# Editing a helical minibinder against a bacterial ferritin

The binder covers a compact surface on a ferritin from Alphaproteobacteria, formed by two stretches that lie far apart in sequence, each where a helix meets a loop. A leucine, a methionine and a phenylalanine make part of this surface hydrophobic, and polar side chains border them. The binder is an 83-residue miniprotein that faces the site with two helices. Nothing here has been made or assayed, so all structures and binding outcomes are computed predictions.

Target sequence: MRISENLQKALNAQIKAELDSAYLYLGMANWLQGKNFSGMAHWFRVQAKEEQEHAMKIHDYLIERGVTPVLLSVEAPKTNWNSVADVFKKAYEHECDVTKMIYDLVDMATADKDYASISMLQWFVNEQVEEEAQSCELAETSAAIGESLSGLMVFDQRLGARKED

Starting binder: ESSKKISKKLFKEFQEALELIKYLAERGNPNAENYLKLFIEYFAERVPELDEEQVESILKLFKEVVEEIKRQRRRRRRRRRRR

Modelled complex:
Amino acid sequence: MRISENLQKALNAQIKAELDSAYLYLGMANWLQGKNFSGMAHWFRVQAKEEQEHAMKIHDYLIERGVTPVLLSVEAPKTNWNSVADVFKKAYEHECDVTKMIYDLVDMATADKDYASISMLQWFVNEQVEEEAQSCELAETSAAIGESLSGLMVFDQRLGARKED
Amino acid sequence: ESSKKISKKLFKEFQEALELIKYLAERGNPNAENYLKLFIEYFAERVPELDEEQVESILKLFKEVVEEIKRQRRRRRRRRRRR
């Protein structure tokens, strides 16, 4: 069974979206590093690497289905944020936007009765539940800390302990 | 009067930050230096909001933190120089 042309286009757009996420998180990491928040920068560098893995998961799935992936332009992220709390708020909002894109893919695969694509996308559905919960908690924590310098340093220590999986 | 309450809160925040940096430095945590750079940036912006006594107190603690970082660097160098 072939993937529909519409779903192929949407999956190619999702590869781009996952790579856009990687670039965004790397941009956030760079800004945090410049502010001497090396632990938070590390957290986002790890997240950026995971987003690259998400892009490759879709890419390799298309190849398995006999489709040559079409690579689209990746967007440069902005270079400035208003605060640490702003970075985490924007990261959470971004994950919510990605969730909507994943759900749109599920709707398309369902309408096509493309059961293999529905199955593959379940991994992304579960991943987005985790991504939203994690990014939401970090956004709420950074908002509560505000401009407390000691609070920001403790938060930085916590995030710097993130392990690469 | 409102300004003086904000000044007391800001002074306490800078004290707490330096105490944490000192704690990390005493344990050889490499983030102590990065946090000291962060402290300098935040403090420089807000010095006009503090009175002279508050600034003097913070600068005294700041010097203690710098000396602790220097002490830890010397300790690491001696450990590497085995015979």

At the start, the binder's Phe14, Ala17, Leu38, Phe39 and Tyr42 gather around target Leu149, while its Leu20, Ile21 and Tyr35 rest on target Met153. Every edit is to the binder. Each mutant is built on and compared with the running best, initially the starting design.

## 1. Y35R and K37R

Binder Tyr35, on the second helix, lies against target Met153, Asp156 and Gln157 and hydrogen-bonds to all three, reaching the methionine through its backbone. Binder Lys37 only grazes target Asn36. The mutant is predicted to bind much more weakly, and no reliable complex emerges. Flexible arginine probably cannot reproduce the fit of the ring and its hydroxyl, although the two edits are not separated.

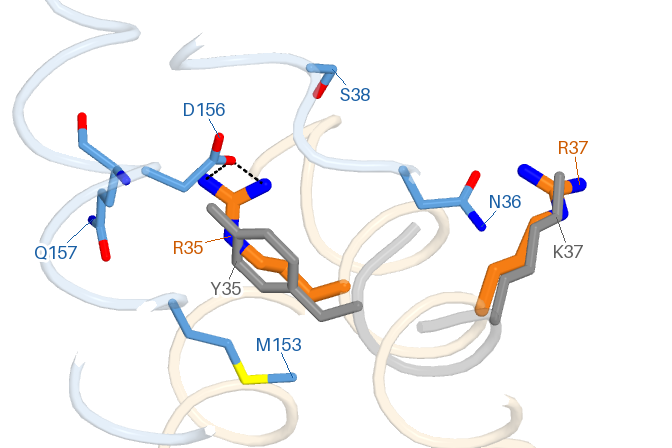
Y35R and K37R beside target Asn36, Met153, Asp156 and Gln157, with old side chains gray, new ones orange and target residues blue. These views use one predicted model apiece and draw its polar contacts as dashes; the text goes by what most predictions agree on, which may be fewer bonds.

## 2. A17V and E41W

Binder Ala17, on the first helix, touches target Leu149, and Glu41, on the second, brushes target Asn36. This pair comes out behind in the prediction. Its placement is uncertain, so contacts cannot show whether the branched valine or the bulky tryptophan is responsible.

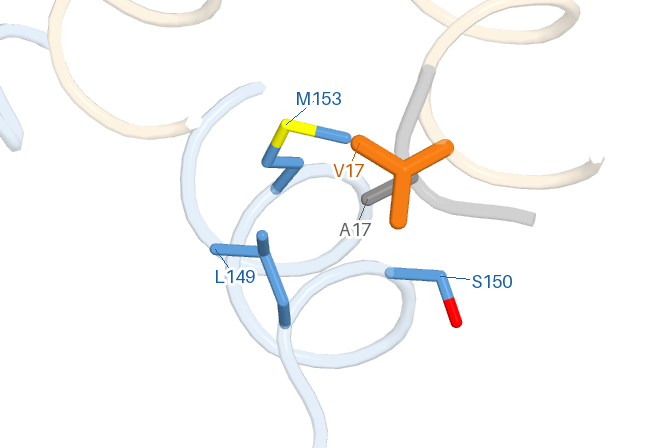
A17V near target Leu149, Ser150 and Met153.

## 3. A17L and I21M

Both edits fall on the first helix, where Ala17 meets target Leu149 and Ile21 meets target Met153. Predicted binding is weaker, with no well-defined binding mode. Since both positions stay hydrophobic, side-chain shape appears to matter as well as greasiness.

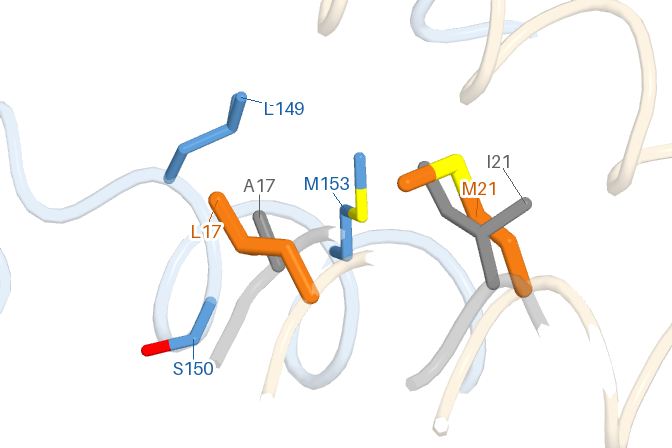
A17L and I21M with target Leu149, Ser150 and Met153.

## 4. N34E and Y35V

Binder Asn34 hydrogen-bonds to target Ser38, and its neighbour Tyr35 spans target Met153, Asp156 and Gln157. The prediction puts the mutant far behind and leaves its position unresolved. Valine lacks the tyrosine's reach and hydroxyl, a likely cost, and the added negative charge may contribute.

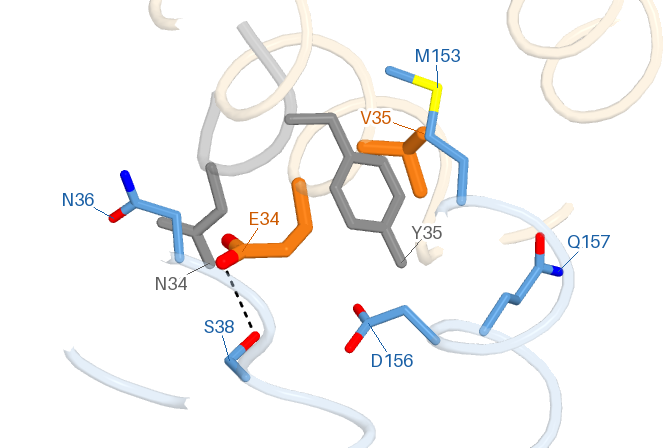
N34E and Y35V opposite target Ser38, Met153, Asp156 and Gln157.

## 5. E16D and L38A

Binder Glu16 makes marginal contact with target Ser150, while binder Leu38 sits against target Phe37 and Leu149. Predicted binding is essentially unchanged, and the starting design remains the running best.

Binder Asp16 has no stable partner, and Ala38 retains only target Phe37. Elsewhere on the binder, Asn29 replaces Asn31 in bonding to target Gln157, and Tyr35 loses its bond to that residue's backbone. Binder Leu20 and Asn34 gain contacts with target Ser150 and Asn36, respectively. The large side chain at position 38 seems dispensable, perhaps because these shifts compensate.

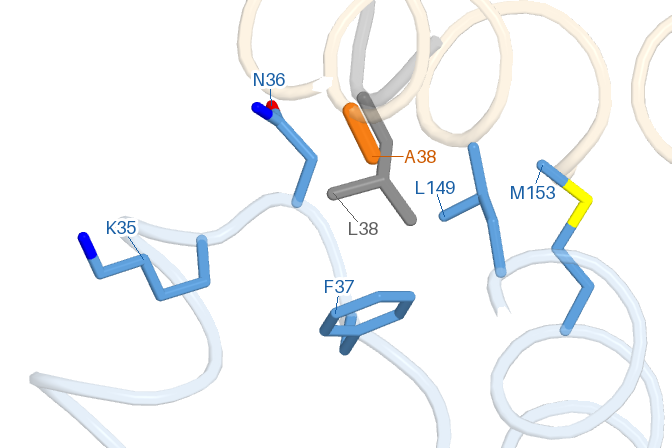
L38A next to target Asn36, Phe37 and Leu149.

## 6. E16Y and L38F

Aromatic rings now replace the same two binder residues, Glu16 near target Ser150 and Leu38 against target Phe37 and Leu149. The mutant is predicted to bind more weakly and cannot be placed with confidence. Crowding at position 38 would fit the tolerance of alanine there, but the new tyrosine could also be at fault.

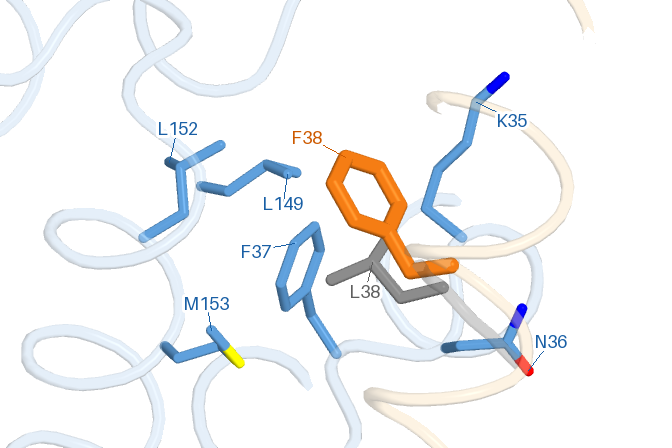
L38F among target Phe37, Leu149, Leu152 and Met153.

## 7. E13A and F39L

Binder Glu13 touches and hydrogen-bonds to target Ser148, and binder Phe39 leans on target Leu149. The result is weaker predicted binding, without a dependable model of the complex. Alanine cannot make the side-chain hydrogen bond and leucine offers less surface than phenylalanine, so either loss could matter.

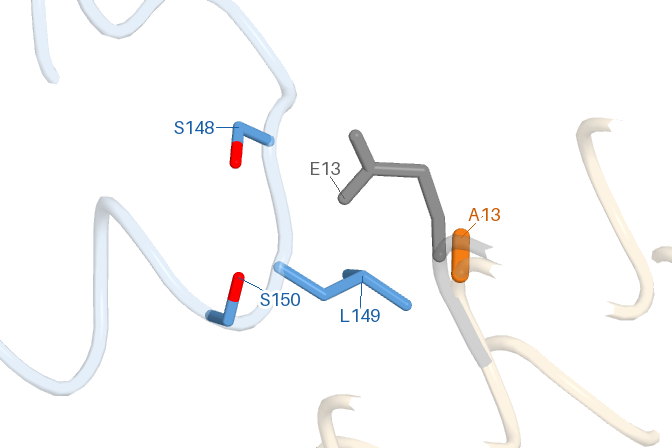
E13A beside target Ser148, Leu149 and Ser150.

## 8. E13Y and L24K

These edits lie three turns apart on the first helix, where Glu13 bonds to target Ser148 and Leu24 contacts target Gln157. The mutant comes out far behind in the prediction, with no settled orientation. A bulky ring at one end of the contact face and a new charge at the other may keep the helix from seating.

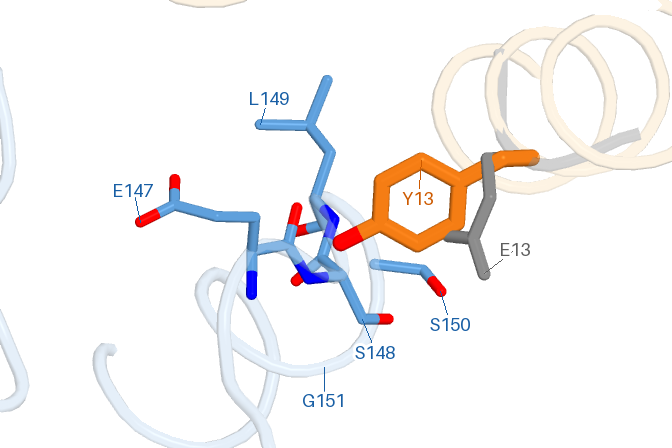
E13Y overlaid on the earlier design's pose, near target Glu147, Ser148 and Leu149.

## 9. L20P and K37Y

Binder Leu20 rests on target Met153, and binder Lys37 skims target Asn36. Binding is predicted to weaken, and the new contacts are uncertain. Proline lacks the backbone hydrogen that a helix needs, so distortion of the first helix is a plausible cause, though K37Y is not excluded.

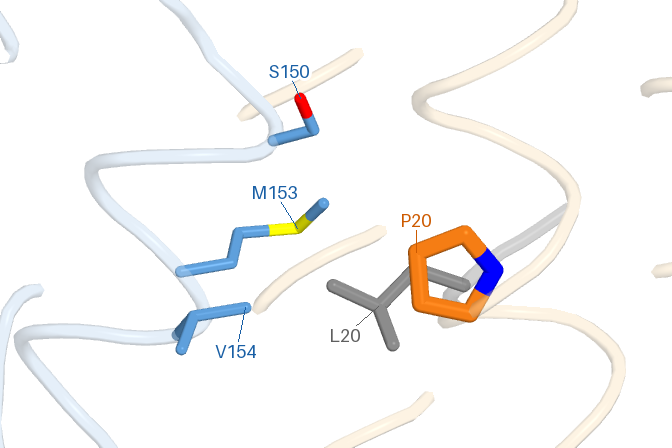
L20P near target Ser150, Met153 and Val154.

## 10. Y35W and L38H

On the second helix, Tyr35 engages target Met153, Asp156 and Gln157, and Leu38 covers target Phe37 and Leu149. This mutant is predicted to bind much more weakly, and no convincing arrangement is found. Tryptophan is larger than tyrosine and lacks its hydroxyl, while histidine brings polarity to a hydrophobic spot. Both may be poor matches.

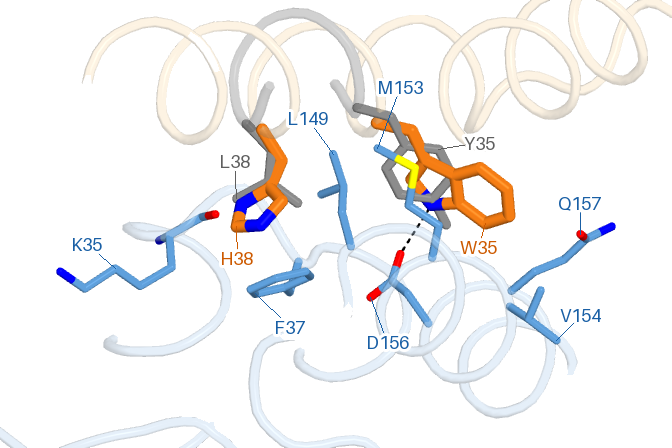
Y35W and L38H facing target Phe37, Leu149, Met153, Asp156 and Gln157.

## 11. A17I and L38A

Binder Ala17 and Leu38 approach target Leu149 from different helices, and the latter also contacts target Phe37. The mutant is predicted to bind more tightly and becomes the running best, so both edits carry forward.

Binder Ile17 sits against target Leu149, while Ala38 keeps only faint contacts. Binder Arg46 gains a salt bridge to target Glu147, and binder Asn34 gains contact with target Asn36. At target Gln157, binder Asn29 takes over the hydrogen bond from Asn31, and Leu24 loses contact. The bond from binder Glu13 to target Ser148 also disappears.

Moving bulk from one helix to the other may let the binder settle better around target Leu149. The neutral result with L38A in mutant 5 hints that isoleucine matters, but it may need the smaller residue opposite. Valine and leucine at position 17 appear only with Leu38 intact and with other edits.

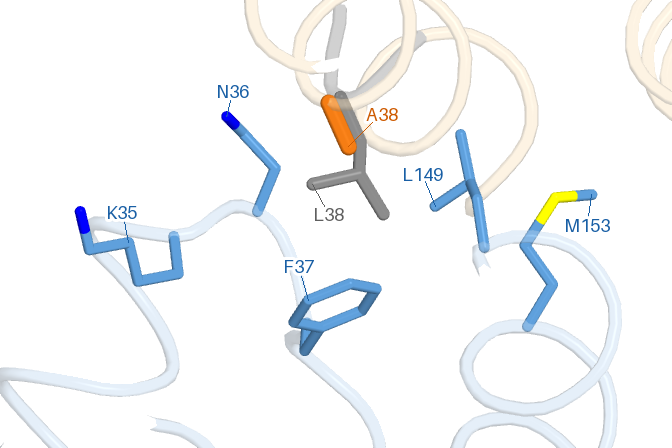
L38A alongside target Lys35, Asn36, Phe37 and Leu149.

## 12. N29H and Y42I

Asn29, in the loop between the binder's helices, hydrogen-bonds to target Gln157, and binder Tyr42 lies on target Leu149. The pair falls far behind the new running best in the prediction and yields no trustworthy complex. Histidine may miss the hydrogen bond, and isoleucine may be too short to replace the ring.

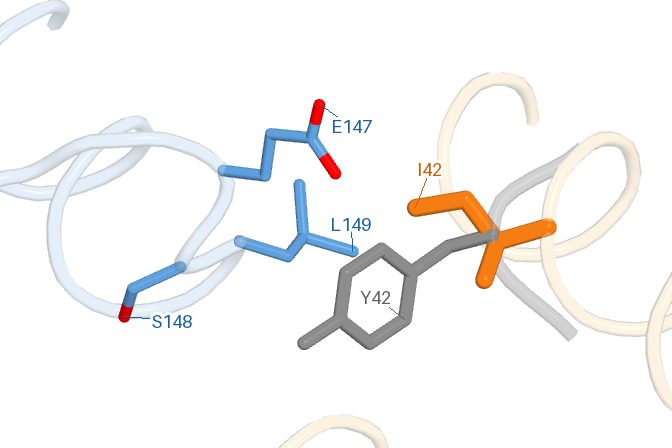
Y42I near target Glu147, Ser148 and Leu149.

## 13. L24E and F39R

Binder Leu24 now just reaches target Met153, while binder Phe39 still presses on target Leu149. Much weaker binding is predicted, with the placement unresolved. Both edits put charges beside hydrophobic target residues, where shedding water is probably costly.

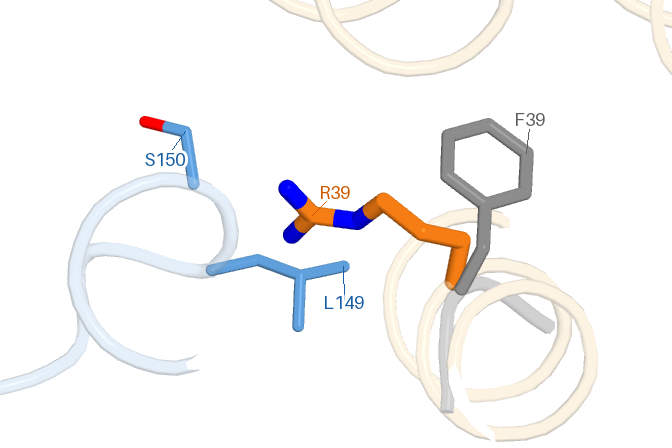
F39R superimposed on the earlier design's pose, with target Leu149 and Ser150.

## 14. N31D and Y35K

In the running best, Asn31 hydrogen-bonds to target Ser38, and Tyr35 rests on target Met153 while bonding to target Asp156 and Gln157. The mutant comes out far behind in the prediction and has no clear binding mode. Lysine could in principle pair with the aspartate, but charge seems a poor substitute for the ring. N31D may add its own penalty.

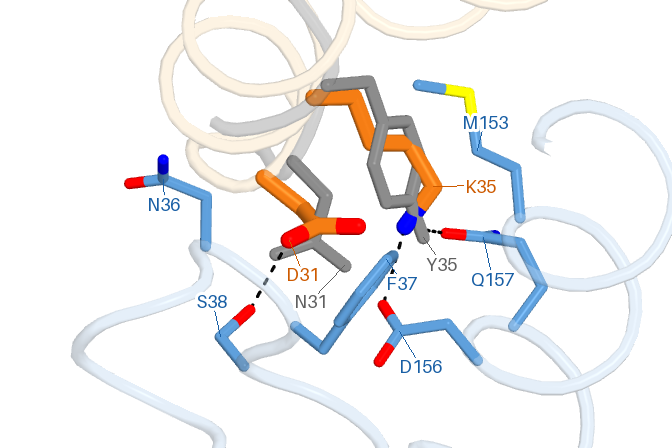
N31D and Y35K with target Ser38, Met153, Asp156 and Gln157.

## 15. L20F and R46Y

Binder Leu20 contacts target Met153, and Arg46, on the second helix, forms the salt bridge with target Glu147. Predicted binding drops sharply, and the interface cannot be modelled reliably. Tyrosine cannot keep the charge pair, and phenylalanine may fit less well than leucine.

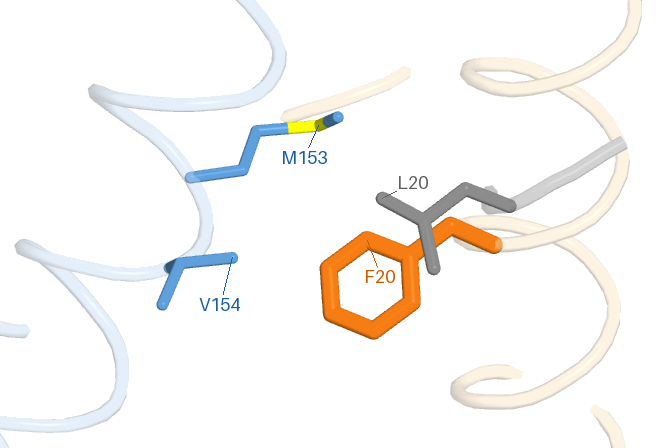
L20F beside target Met153 and Val154.

## 16. L20F and R46N

Binder Leu20, on target Met153, again becomes phenylalanine, while asparagine replaces the arginine paired with target Glu147. This mutant too is predicted to bind much more weakly. Here the contacts can be read: binder Phe20 still meets target Met153, but binder Asn46 has no lasting partner. That points toward the lost salt bridge, although L20F is present in both mutants and could share the blame.

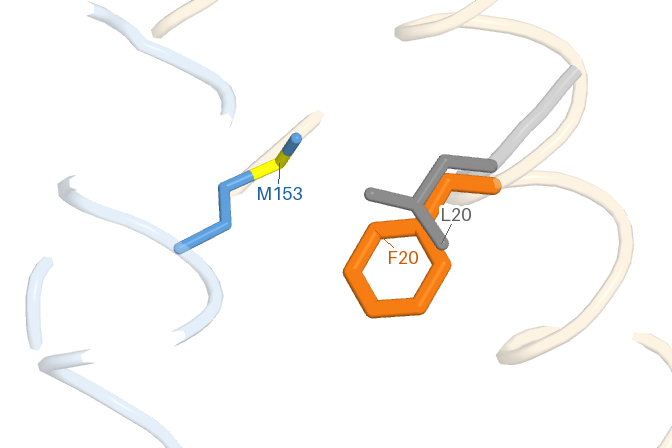
L20F with target Met153.

## 17. I17Q and Y35F

Binder Ile17 lies against target Leu149, and binder Tyr35 covers target Met153 and bonds to target Asp156 and Gln157. The prediction places the mutant far behind, without a credible bound position. Phenylalanine keeps the ring but drops the hydroxyl, and glutamine makes a hydrophobic contact polar. Either could explain the loss, so the hydroxyl's own value remains unknown.

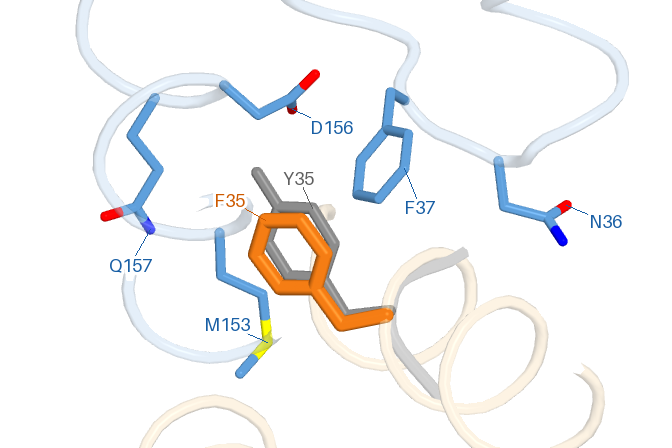
Y35F opposite target Met153, Asp156 and Gln157.

## 18. R27Q and N31S

Arg27, on the binder's first helix, has no regular contact with the target, and Asn31, on the second, hydrogen-bonds to target Ser38. The mutant comes out ahead in the prediction, and both edits are kept.

Binder Gln27 likewise has no stable partner, but Ser31 bonds to target Gln157, and binder Tyr35 gains a bond to the backbone of target Met153. The shorter serine may let this polar cluster fit more closely, though an indirect effect of removing the arginine's charge is also possible.

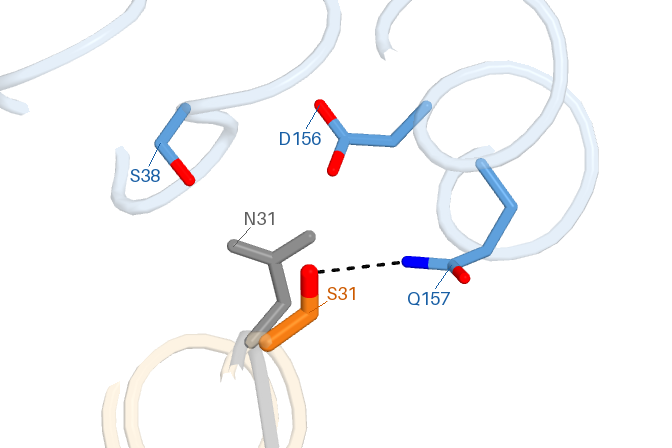
N31S near target Ser38, Asp156 and Gln157.

## The final design and what the target wants

Mutant 18 is the best design overall. It carries A17I, R27Q, N31S and L38A, has a confidently modelled interface, and is predicted to bind much more tightly than the starting design.

Final binder: ESSKKISKKLFKEFQEILELIKYLAEQGNPSAENYLKAFIEYFAERVPELDEEQVESILKLFKEVVEEIKRQRRRRRRRRRRR

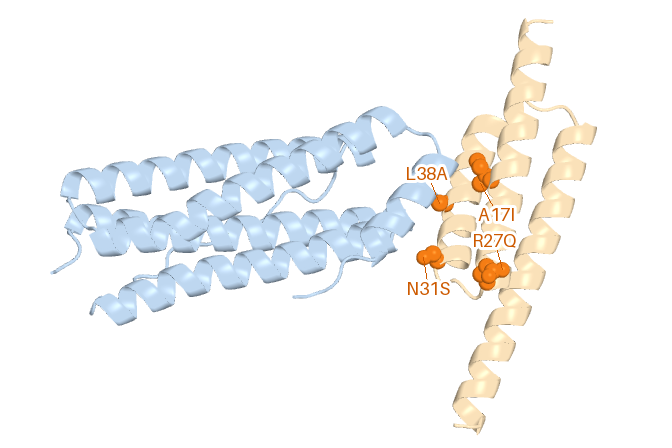
The whole final complex, with the target pale blue, the binder pale orange and side chains that differ from the start as orange spheres.

Because the edits come in pairs, preferences at single positions are inferences. The predictions favor hydrophobic cover for two target residues: binder Ile17, Phe39 and Tyr42 around target Leu149, and binder Leu20 and Ile21 on target Met153. Isoleucine at binder position 17 is favored together with a small residue at 38.

They also favor tyrosine at binder position 35, where it combines packing with hydrogen bonds to target Met153, Asp156 and Gln157. Every mutant that replaces it is predicted to bind much more weakly. Around this core, the favored binder offers short, neutral polar side chains, Asn29 and Ser31 to target Gln157 and Asn34 to target Ser38, and its positively charged Arg46 pairs with target Glu147.

The predictions argue against charged or polar replacements in the hydrophobic cluster, rings at binder positions 20 and 38, proline within the first helix, and loss of the salt bridge.